# Fitting a nanobody to an abasic site processing protein

The chemical problem at this site is that greasy and charged groups lie close together. Leucines are interspersed with aspartates, glutamates and arginines, while glycines leave stretches of backbone exposed. A binder has to cover the nonpolar parts without stranding polar groups that were content in water.

The target is an abasic site processing protein from Magnetospirillum, possibly a single domain of it, and the binder is a nanobody. All structures and outcomes here come from computation, with nothing measured at the bench.

Target sequence: MCSRFQQLGRRVNPTDFATILLAGGDGRMRWGLTVDWDRRPLINARAETLGQKPTFRRLLGNRLVIPADLWWEWRDARRYRLGLDSGLAMGFAGLFDGECFTIVTRPALSALAAIHDRMPVVLGEKAQADWLAGGDVATLLAQPDLAYRADACDPVPAQGELF

Starting nanobody: EVQLQASGGGFVQPGGSLRLSCAASGSSDIDYSVGWFRQAPGKEREFVSAISSNFEPVSYYADSVKGRFTISRDNSKNTVYLQMNSLRAEDTATYYCAPAFGFLLRSLSRYWGQGTQVTVSS

The predicted pose of the binder on its target:
């Protein structure tokens, strides 16, 4: 589950505000949808079931893109930094409700699956425009894969992320 | 909020050189990708060059400037530079630096500071 990304050198955690891109321009929204049935915000939405889950089905007209430098995953107490091999920022597919957004996820590509079984849906430039215009999710997921890179970091101390 | 400021523009004859600087305001580090963009009067903004910050730095150039311009990053000065050589009249524009978000340029204006004017004229 994607639970942390970096935007313009700053760490973004669930419930933080981040810059988002809409068809009409940029804005800022809080990461995590509020729902009646869970105290925890919904920070991810699975691309495979967007049309089936009532919470996300009603939001398919509310699309945005989240610019991200990189994201982090943990495996066996090791932190990994993941991003494009080009080193340029990514655009994650997202949905919003009010002033809150969720990141659309997919099964991790084979090169990344050893680290974590899910990844954000990362959209190339044309795909970002198509997503914002209401493009078909399955067609967007069928786009050629981008080239990704993952670097392992030192283990994070158990006392939290400040170390 | 990220705030980048471009400087170093001026008047130069064709074939001349200028070096532009892009610095973050305050003490904020530039640990994200930075791009140079330009806009001539009556034209849309266009990409000029970018330098990545994730992993090993990689430089990117628009075809129109490749071989003439060089982008670089000096982390000790927290500054990105654009060395412009063999300048041509068509390079005349206001130059801006901003975080580089791949190829989505229409939403980046919130991070542009004031630009710096480059005028290439005989």
């Amino acid at each position: 589950m994607c639970s942390r990304f970096q935007q313009l050198g700053r760490r973004v955690n669930p419930t933080d505000f981040a810059t988002i891109l809409l068809a009409g321009g940029d804005g800022r929204m809080r990461w995590g949808l509020t729902v009646d049935w869970d105290r925890r915000p919904l920070i991810n939405a699975r691309a495979e079931t967007l049309g089936q889950k009532p919470t996300f089905r009603r939001l398919l007209g509310n699309r945005l893109v989240i610019p991200a430098d990189l994201w982090w995953e943990w495996r066996d107490a090791r932190r990994y930094r993941l991003g494009l091999d080009s080193g340029l920022a990514m655009g994650f597919a997202g949905l919003f409700d009010g002033e809150c957004f969720t990141i659309v996820t997919r099964p991790a590509l084979s090169a990344l699956a050893a680290i974590h079984d899910r990844m954000p849906v990362v959209l190339g430039e044309k795909a970002q425009a198509d997503w914002l215009a209401g493009g078909d999710v399955a067609t967007l997921l069928a786009q050629p894969d981008l080239a990704y890179r993952a670097d392992a970091c030192d283990p994070v101390p158990a006392q939290g992320e400040l170390f | 909020e990220v705030q980048l400021q471009a400087s170093g523009g001026g008047f130069v004859q064709p074939g001349g050189s200028l070096r532009l600087s892009c610095a973050a305001s305050g003490s904020s580090d530039i640990d994200y990708s930075v791009g140079w963009f330009r806009q001539a009067p009556g034209k849309e903004r266009e990409f000029v060059s970018a330098i990545s910050s994730n992993f090993e730095p990689v430089s990117y150039y628009a075809d129109s400037v490749k071989g003439r311009f060089t982008i670089s990053r000096d982390n000790s000065k927290n500054t990105v530079y654009l060395q412009m050589n063999s300048l041509r009249a068509e390079d005349t524009a206001t130059y801006y630096c901003a975080p580089a978000f791949g190829f989505l340029l229409r939403s980046l204006s919130r991070y542009w500071g004031q630009g710096t004017q480059v005028t290439v004229s005989s």

Numbering runs sequentially along each chain and follows no antibody scheme. Each round makes swaps in the parent, meaning the best nanobody so far.

## CDR2 and CDR3 at the target's strands and helix

Round 1 changes phenylalanine 55 to histidine, leucine 104 to isoleucine and arginine 110 to lysine. Computed binding goes down. In CDR2, Phe55 lies against the target's Gly83, Arg149 and Asp151, whereas the smaller, more polar histidine finds no lasting partner. In CDR3, residue 104 moves from the target's Gln128 to Leu21, and Lys110 keeps the salt bridge to Asp26 but loses arginine's packing on Asp26 and Arg28. The whole pose shifts, so blame is hard to assign.

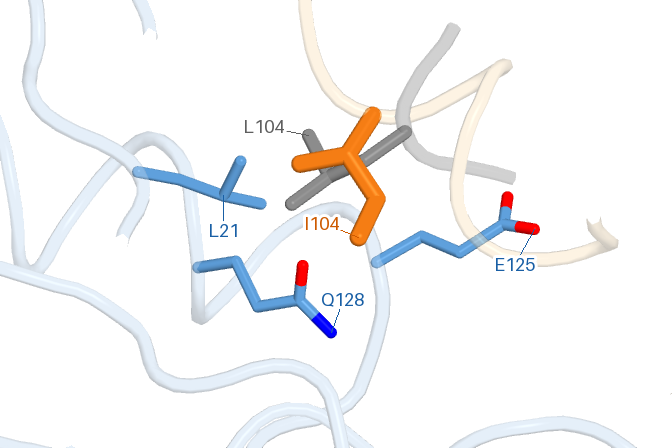
Leucine 104 to isoleucine near the target's Leu21, Glu125 and Gln128, with the old side chain gray, the new one orange and target residues blue. The close-ups each come from a single predicted structure, whose polar contacts are dashed; the text follows the consensus of the predictions, so the two can differ.

Round 2 takes phenylalanine 55 to tryptophan and leucine 105 to phenylalanine. Predicted affinity is higher, and this becomes the parent. Trp55 keeps phenylalanine's contacts, extends to the target's Arg81 and Leu82, and hydrogen-bonds to the backbone of Leu84. A broad ring with an NH donor suits exposed strand backbone. Residue 105 has no steady contact before or after, so tryptophan is the likelier cause, though it is not tested alone.

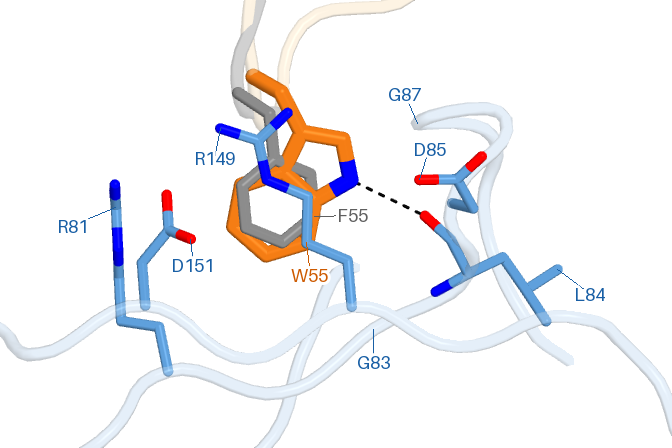
Phenylalanine 55 to tryptophan among the target's Arg81, Gly83, Leu84, Arg149 and Asp151.

In round 3, serine 33 to alanine and phenylalanine 103 to leucine leave computed binding about level, and the parent stays. Ala33, in CDR1, gives up serine's hydrogen bond to the target's Gly87 backbone. Leu103 trades packing on the target's helical Glu125 and Gln128 for Leu88, keeping its backbone bond to Glu125. The binder's Phe101 also changes partners, so gains may be offsetting losses.

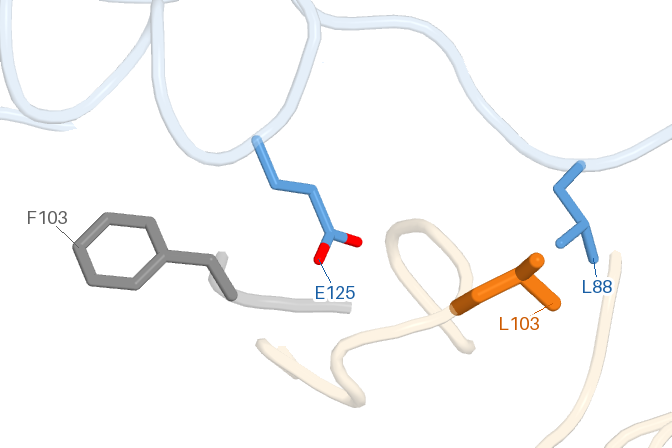
Phenylalanine 103 to leucine by the target's Leu88 and Glu125, with the old binder laid onto the new pose.

## Around the target's Asp69 and Leu8

Round 4 swaps asparagine 54 to glutamate and tyrosine 111 to glutamine. By the model, this nanobody is far less likely to bind, and it cannot be placed reliably. In the parent, Asn54 hydrogen-bonds to the backbone of the target's Asp69 and Gly87, while Tyr111 rests on Leu8 and Thr19 and hydrogen-bonds to the latter. Glutamate would bring negative charge near Asp69, and glutamine removes a packing ring. Either could be responsible.

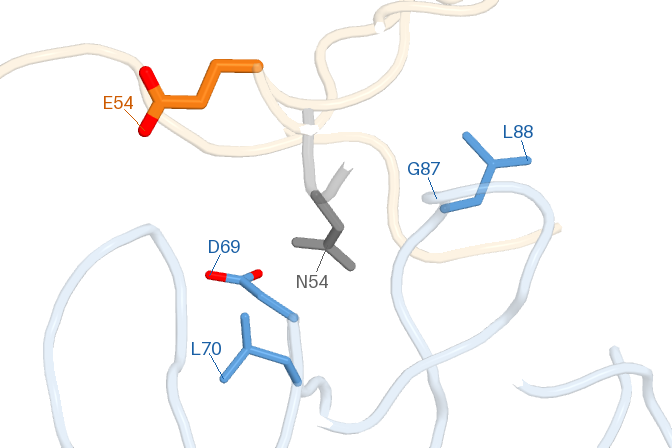
Asparagine 54 to glutamate near the target's Asp69, Leu70 and Gly87, with the variant laid onto the parent's pose.

Round 5 combines tyrosine 32 to phenylalanine, glutamate 56 to alanine and valine 58 to lysine. Predicted affinity is essentially unchanged, so none is kept. Phe32 covers the target's Leu8 as tyrosine does, suggesting the hydroxyl is dispensable. Ala56 gains contact with the target's Arg149, and Lys58 forms a salt bridge to Asp85 where valine only grazes Ser86. Against that, the binder's Asn54 loses its hydrogen bonds.

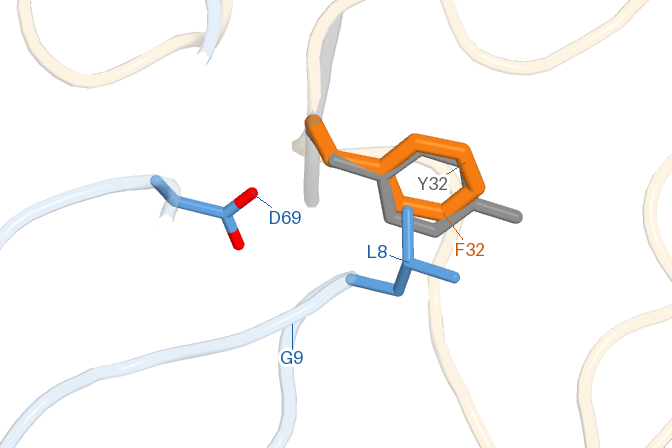
Tyrosine 32 to phenylalanine beside the target's Leu8, Gly9 and Asp69.

Round 6 tries tyrosine 32 to serine, valine 58 to glutamate and glycine 102 to tyrosine. Computed binding goes down sharply. Serine appears too short to cover the target's Leu8, and Tyr102 finds no stable contact where glycine brushes Glu125. Glu58 does pair with the target's Arg149, but the pose shifts, pulling the binder's Val2 off Leu8 and its Tyr60 off Leu88. A new salt bridge can accompany a much poorer prediction.

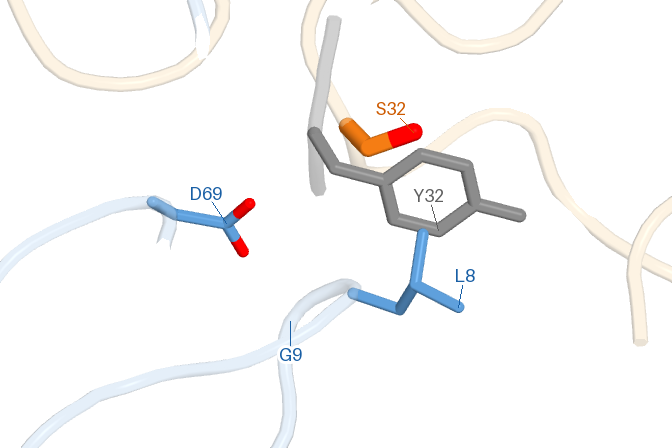
Tyrosine 32 to serine near the target's Leu8, Gly9 and Asp69.

With tyrosine 32 to leucine, leucine 104 to methionine and serine 107 to glutamine, round 7 has lower predicted affinity. Leu32 still meets the target's Leu8, and Gln107 still meets Leu21. Met104 also stays on the target's Leu21, exchanging Val65 and Gln128 for Pro67, while the binder's Ser109 loses a backbone bond to Asp26. These modest changes do not clearly explain the drop.

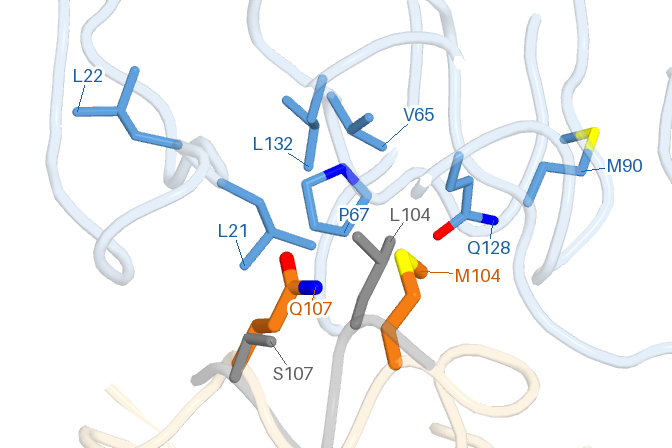
Leucine 104 to methionine and serine 107 to glutamine around the target's Leu21, Val65, Pro67 and Gln128.

## Along the target's Gly87 loop

Round 8 changes serine 53 to tryptophan and asparagine 54 to tryptophan. The model finds binding less likely. Trp53 only skims the target's Gly87, as serine does. Trp54 replaces asparagine's hydrogen bonds with packing on the target's Leu70, Arg81 and Gly87, while the binder's Trp55 loses Arg81 and Gly83. The neighbouring rings seem to compete for one surface.

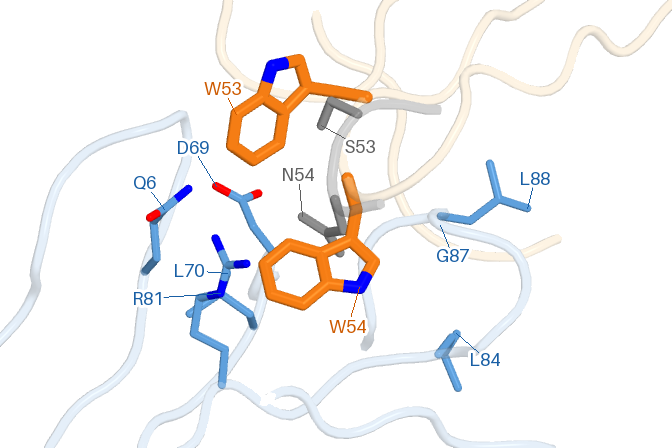
Serine 53 to tryptophan and asparagine 54 to tryptophan near the target's Asp69, Leu70, Arg81 and Gly87.

Round 9 makes the swaps aspartate 31 to threonine, tyrosine 32 to phenylalanine, serine 53 to glycine and valine 58 to lysine. Computed binding goes up, and all four carry forward. Residue 31 remains at the fringe, and Phe32 stays on the target's Leu8. Gly53 and the adjacent Asn54 now bond backbone to backbone with the target's Gly87, perhaps helped by glycine's flexibility. Lys58 adds a salt bridge and a hydrogen bond at the target's Asp85. Phe32 and Lys58 bring no net gain in round 5, so their context probably matters: here Asn54 keeps its bond to the target's Asp69.

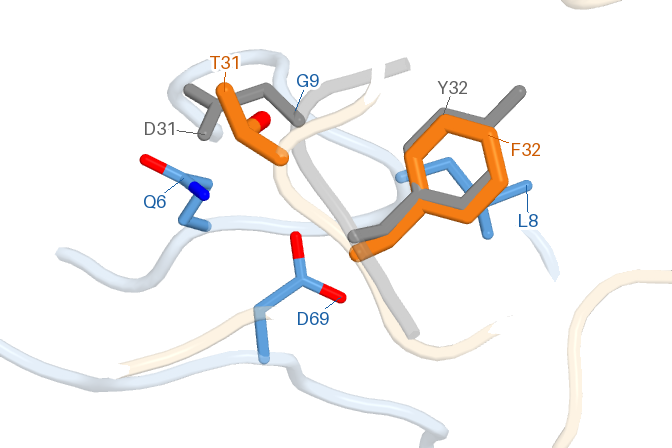
Tyrosine 32 to phenylalanine and aspartate 31 to threonine beside the target's Gln6, Leu8 and Gly9.

## The target's strand surface and Pro67

Round 10 takes phenylalanine 32 to methionine, tryptophan 55 to glutamine and phenylalanine 101 to aspartate. Predicted affinity is much lower. Met32 still reaches the target's Leu8, but Gln55 holds none of tryptophan's contacts. Asp101 leaves the target's Pro67 and sets a charge against nonpolar Ala89. The binder's Gly53 and Asn54 also lose their hydrogen bonds, as though the rings normally hold CDR2 in place.

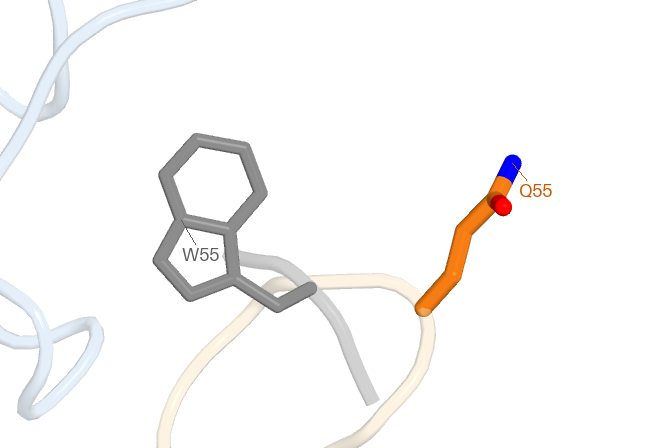
Tryptophan 55 to glutamine, with the old binder laid onto the new pose and no target residue close enough to draw.

In round 11, tryptophan 55 to aspartate and phenylalanine 101 to methionine make binding less likely by the model. Met101 keeps the target's Pro67 and Ala89 and adds Leu8, a reasonable nonpolar substitute. Asp55 hardly reaches the target's Arg81, and the same CDR2 hydrogen bonds disappear, which points to the missing indole.

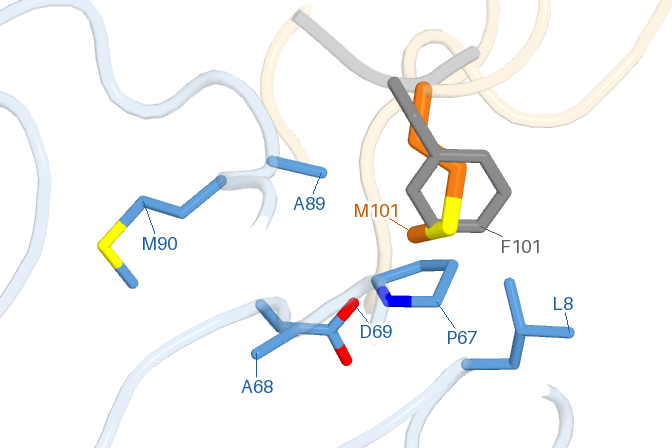
Phenylalanine 101 to methionine among the target's Leu8, Pro67 and Ala89.

Round 12 pairs asparagine 54 to valine with leucine 104 to glutamine. Computed binding holds about steady, and the parent stands. Val54 replaces hydrogen bonds with packing on the target's Asp69, Leu70 and Gly87, so a compact neutral residue may be enough here. Gln104 retains the backbone bond to the target's Glu125 and now lies against it.

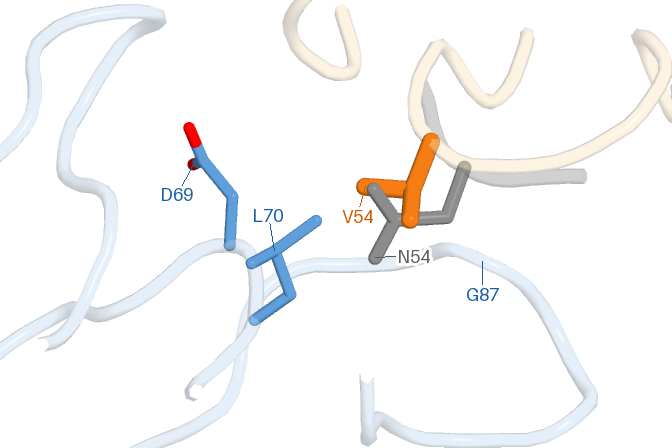
Asparagine 54 to valine against the target's Asp69, Leu70 and Gly87.

Round 13 changes proline 99 to arginine and phenylalanine 101 to tyrosine. Predicted affinity comes out lower. Arg99 extends from proline's place on the target's Leu8 to Pro67 and Ala89, which Tyr101 covers just as phenylalanine does. Elsewhere, the binder's Ser33 loses its bond to the target's Gly87. Putting polar groups on this greasy patch may be costly, as may losing proline's stiffness.

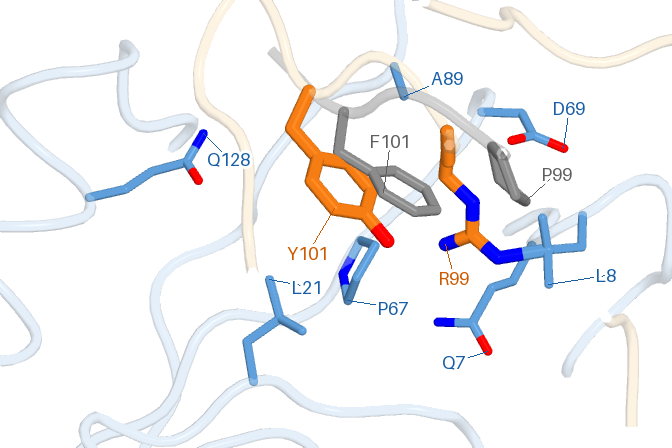
Proline 99 to arginine and phenylalanine 101 to tyrosine around the target's Leu8, Pro67 and Ala89.

## CDR1 and the target's Leu88

Round 14 brings glycine 26 to leucine, serine 33 to alanine and leucine 108 to lysine. The design is more likely to bind, by the model, and becomes the parent. Binder residue 26 has no steady contact either way. Ala33 keeps the packing on the target's Leu88 without serine's bond to Gly87. Lys108 gives up leucine's hold on the target's Leu21, Asp26 and Pro67, staying loosely near Asp26. These local changes do not explain the gain, but the binder's Phe103 now settles on the target's Gln128 and Leu132, so CDR3 may be better seated.

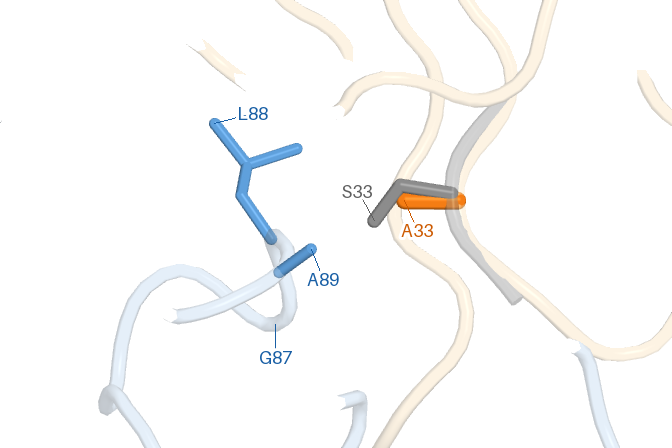
Serine 33 to alanine beside the target's Gly87, Leu88 and Ala89.

Round 15 swaps threonine 31 to leucine, alanine 33 to proline, serine 52 to isoleucine and arginine 106 to glutamine. Computed binding goes far down. Leu31 loses a faint contact with the target's Gly9, and Pro33 slips off Leu88, which Ile52 now touches along with Gly87. Gln106 forfeits arginine's salt bridge to the target's Glu125, and the binder's Gly53 and Lys58 lose hydrogen bonds. Crowding of the loop and the missing charge are both plausible causes.

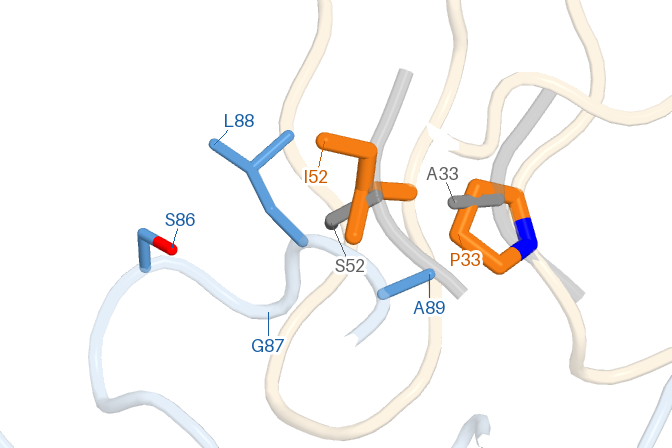
Serine 52 to isoleucine and alanine 33 to proline along the target's Ser86, Gly87, Leu88 and Ala89.

## What the target wants

The best design is the one from round 14, carrying the swaps of rounds 2, 9 and 14. Its modelled interface is confident, and its predicted affinity is far higher than at the start.

Best nanobody: EVQLQASGGGFVQPGGSLRLSCAASLSSDITFAVGWFRQAPGKEREFVSAISGNWEPKSYYADSVKGRFTISRDNSKNTVYLQMNSLRAEDTATYYCAPAFGFLFRSKSRYWGQGTQVTVSS

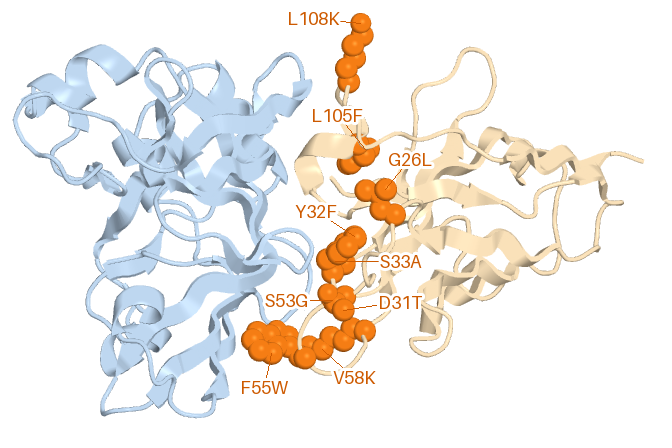
The final complex, with the target pale blue, the binder pale orange and side chains that differ from the start as orange spheres.

The predictions favor a large aromatic at binder position 55, with tryptophan covering the target's strands around Gly83 and Arg149. Beside it, they favor small residues at 33, 52 and 53 against the target's Gly87 and Leu88, and a compact neutral one at 54. The binder's Phe32, Pro99, Phe101 and Tyr111 supply nonpolar cover for the target's Leu8 and its surroundings, while Phe103 rests on the helix.

The favored design also matches the target's acids with positive charges: Lys58 to Asp85, Arg106 to Glu125 and Arg110 to Asp26.

Since swaps always come in groups, each preference is an inference. The predictions argue against smaller polar residues at binder position 55, glutamate or tryptophan at 54, serine at 32, and charges at 99 or 101. They also caution against extra bulk along the target's Gly87 loop, where a new contact can come at the expense of an existing one.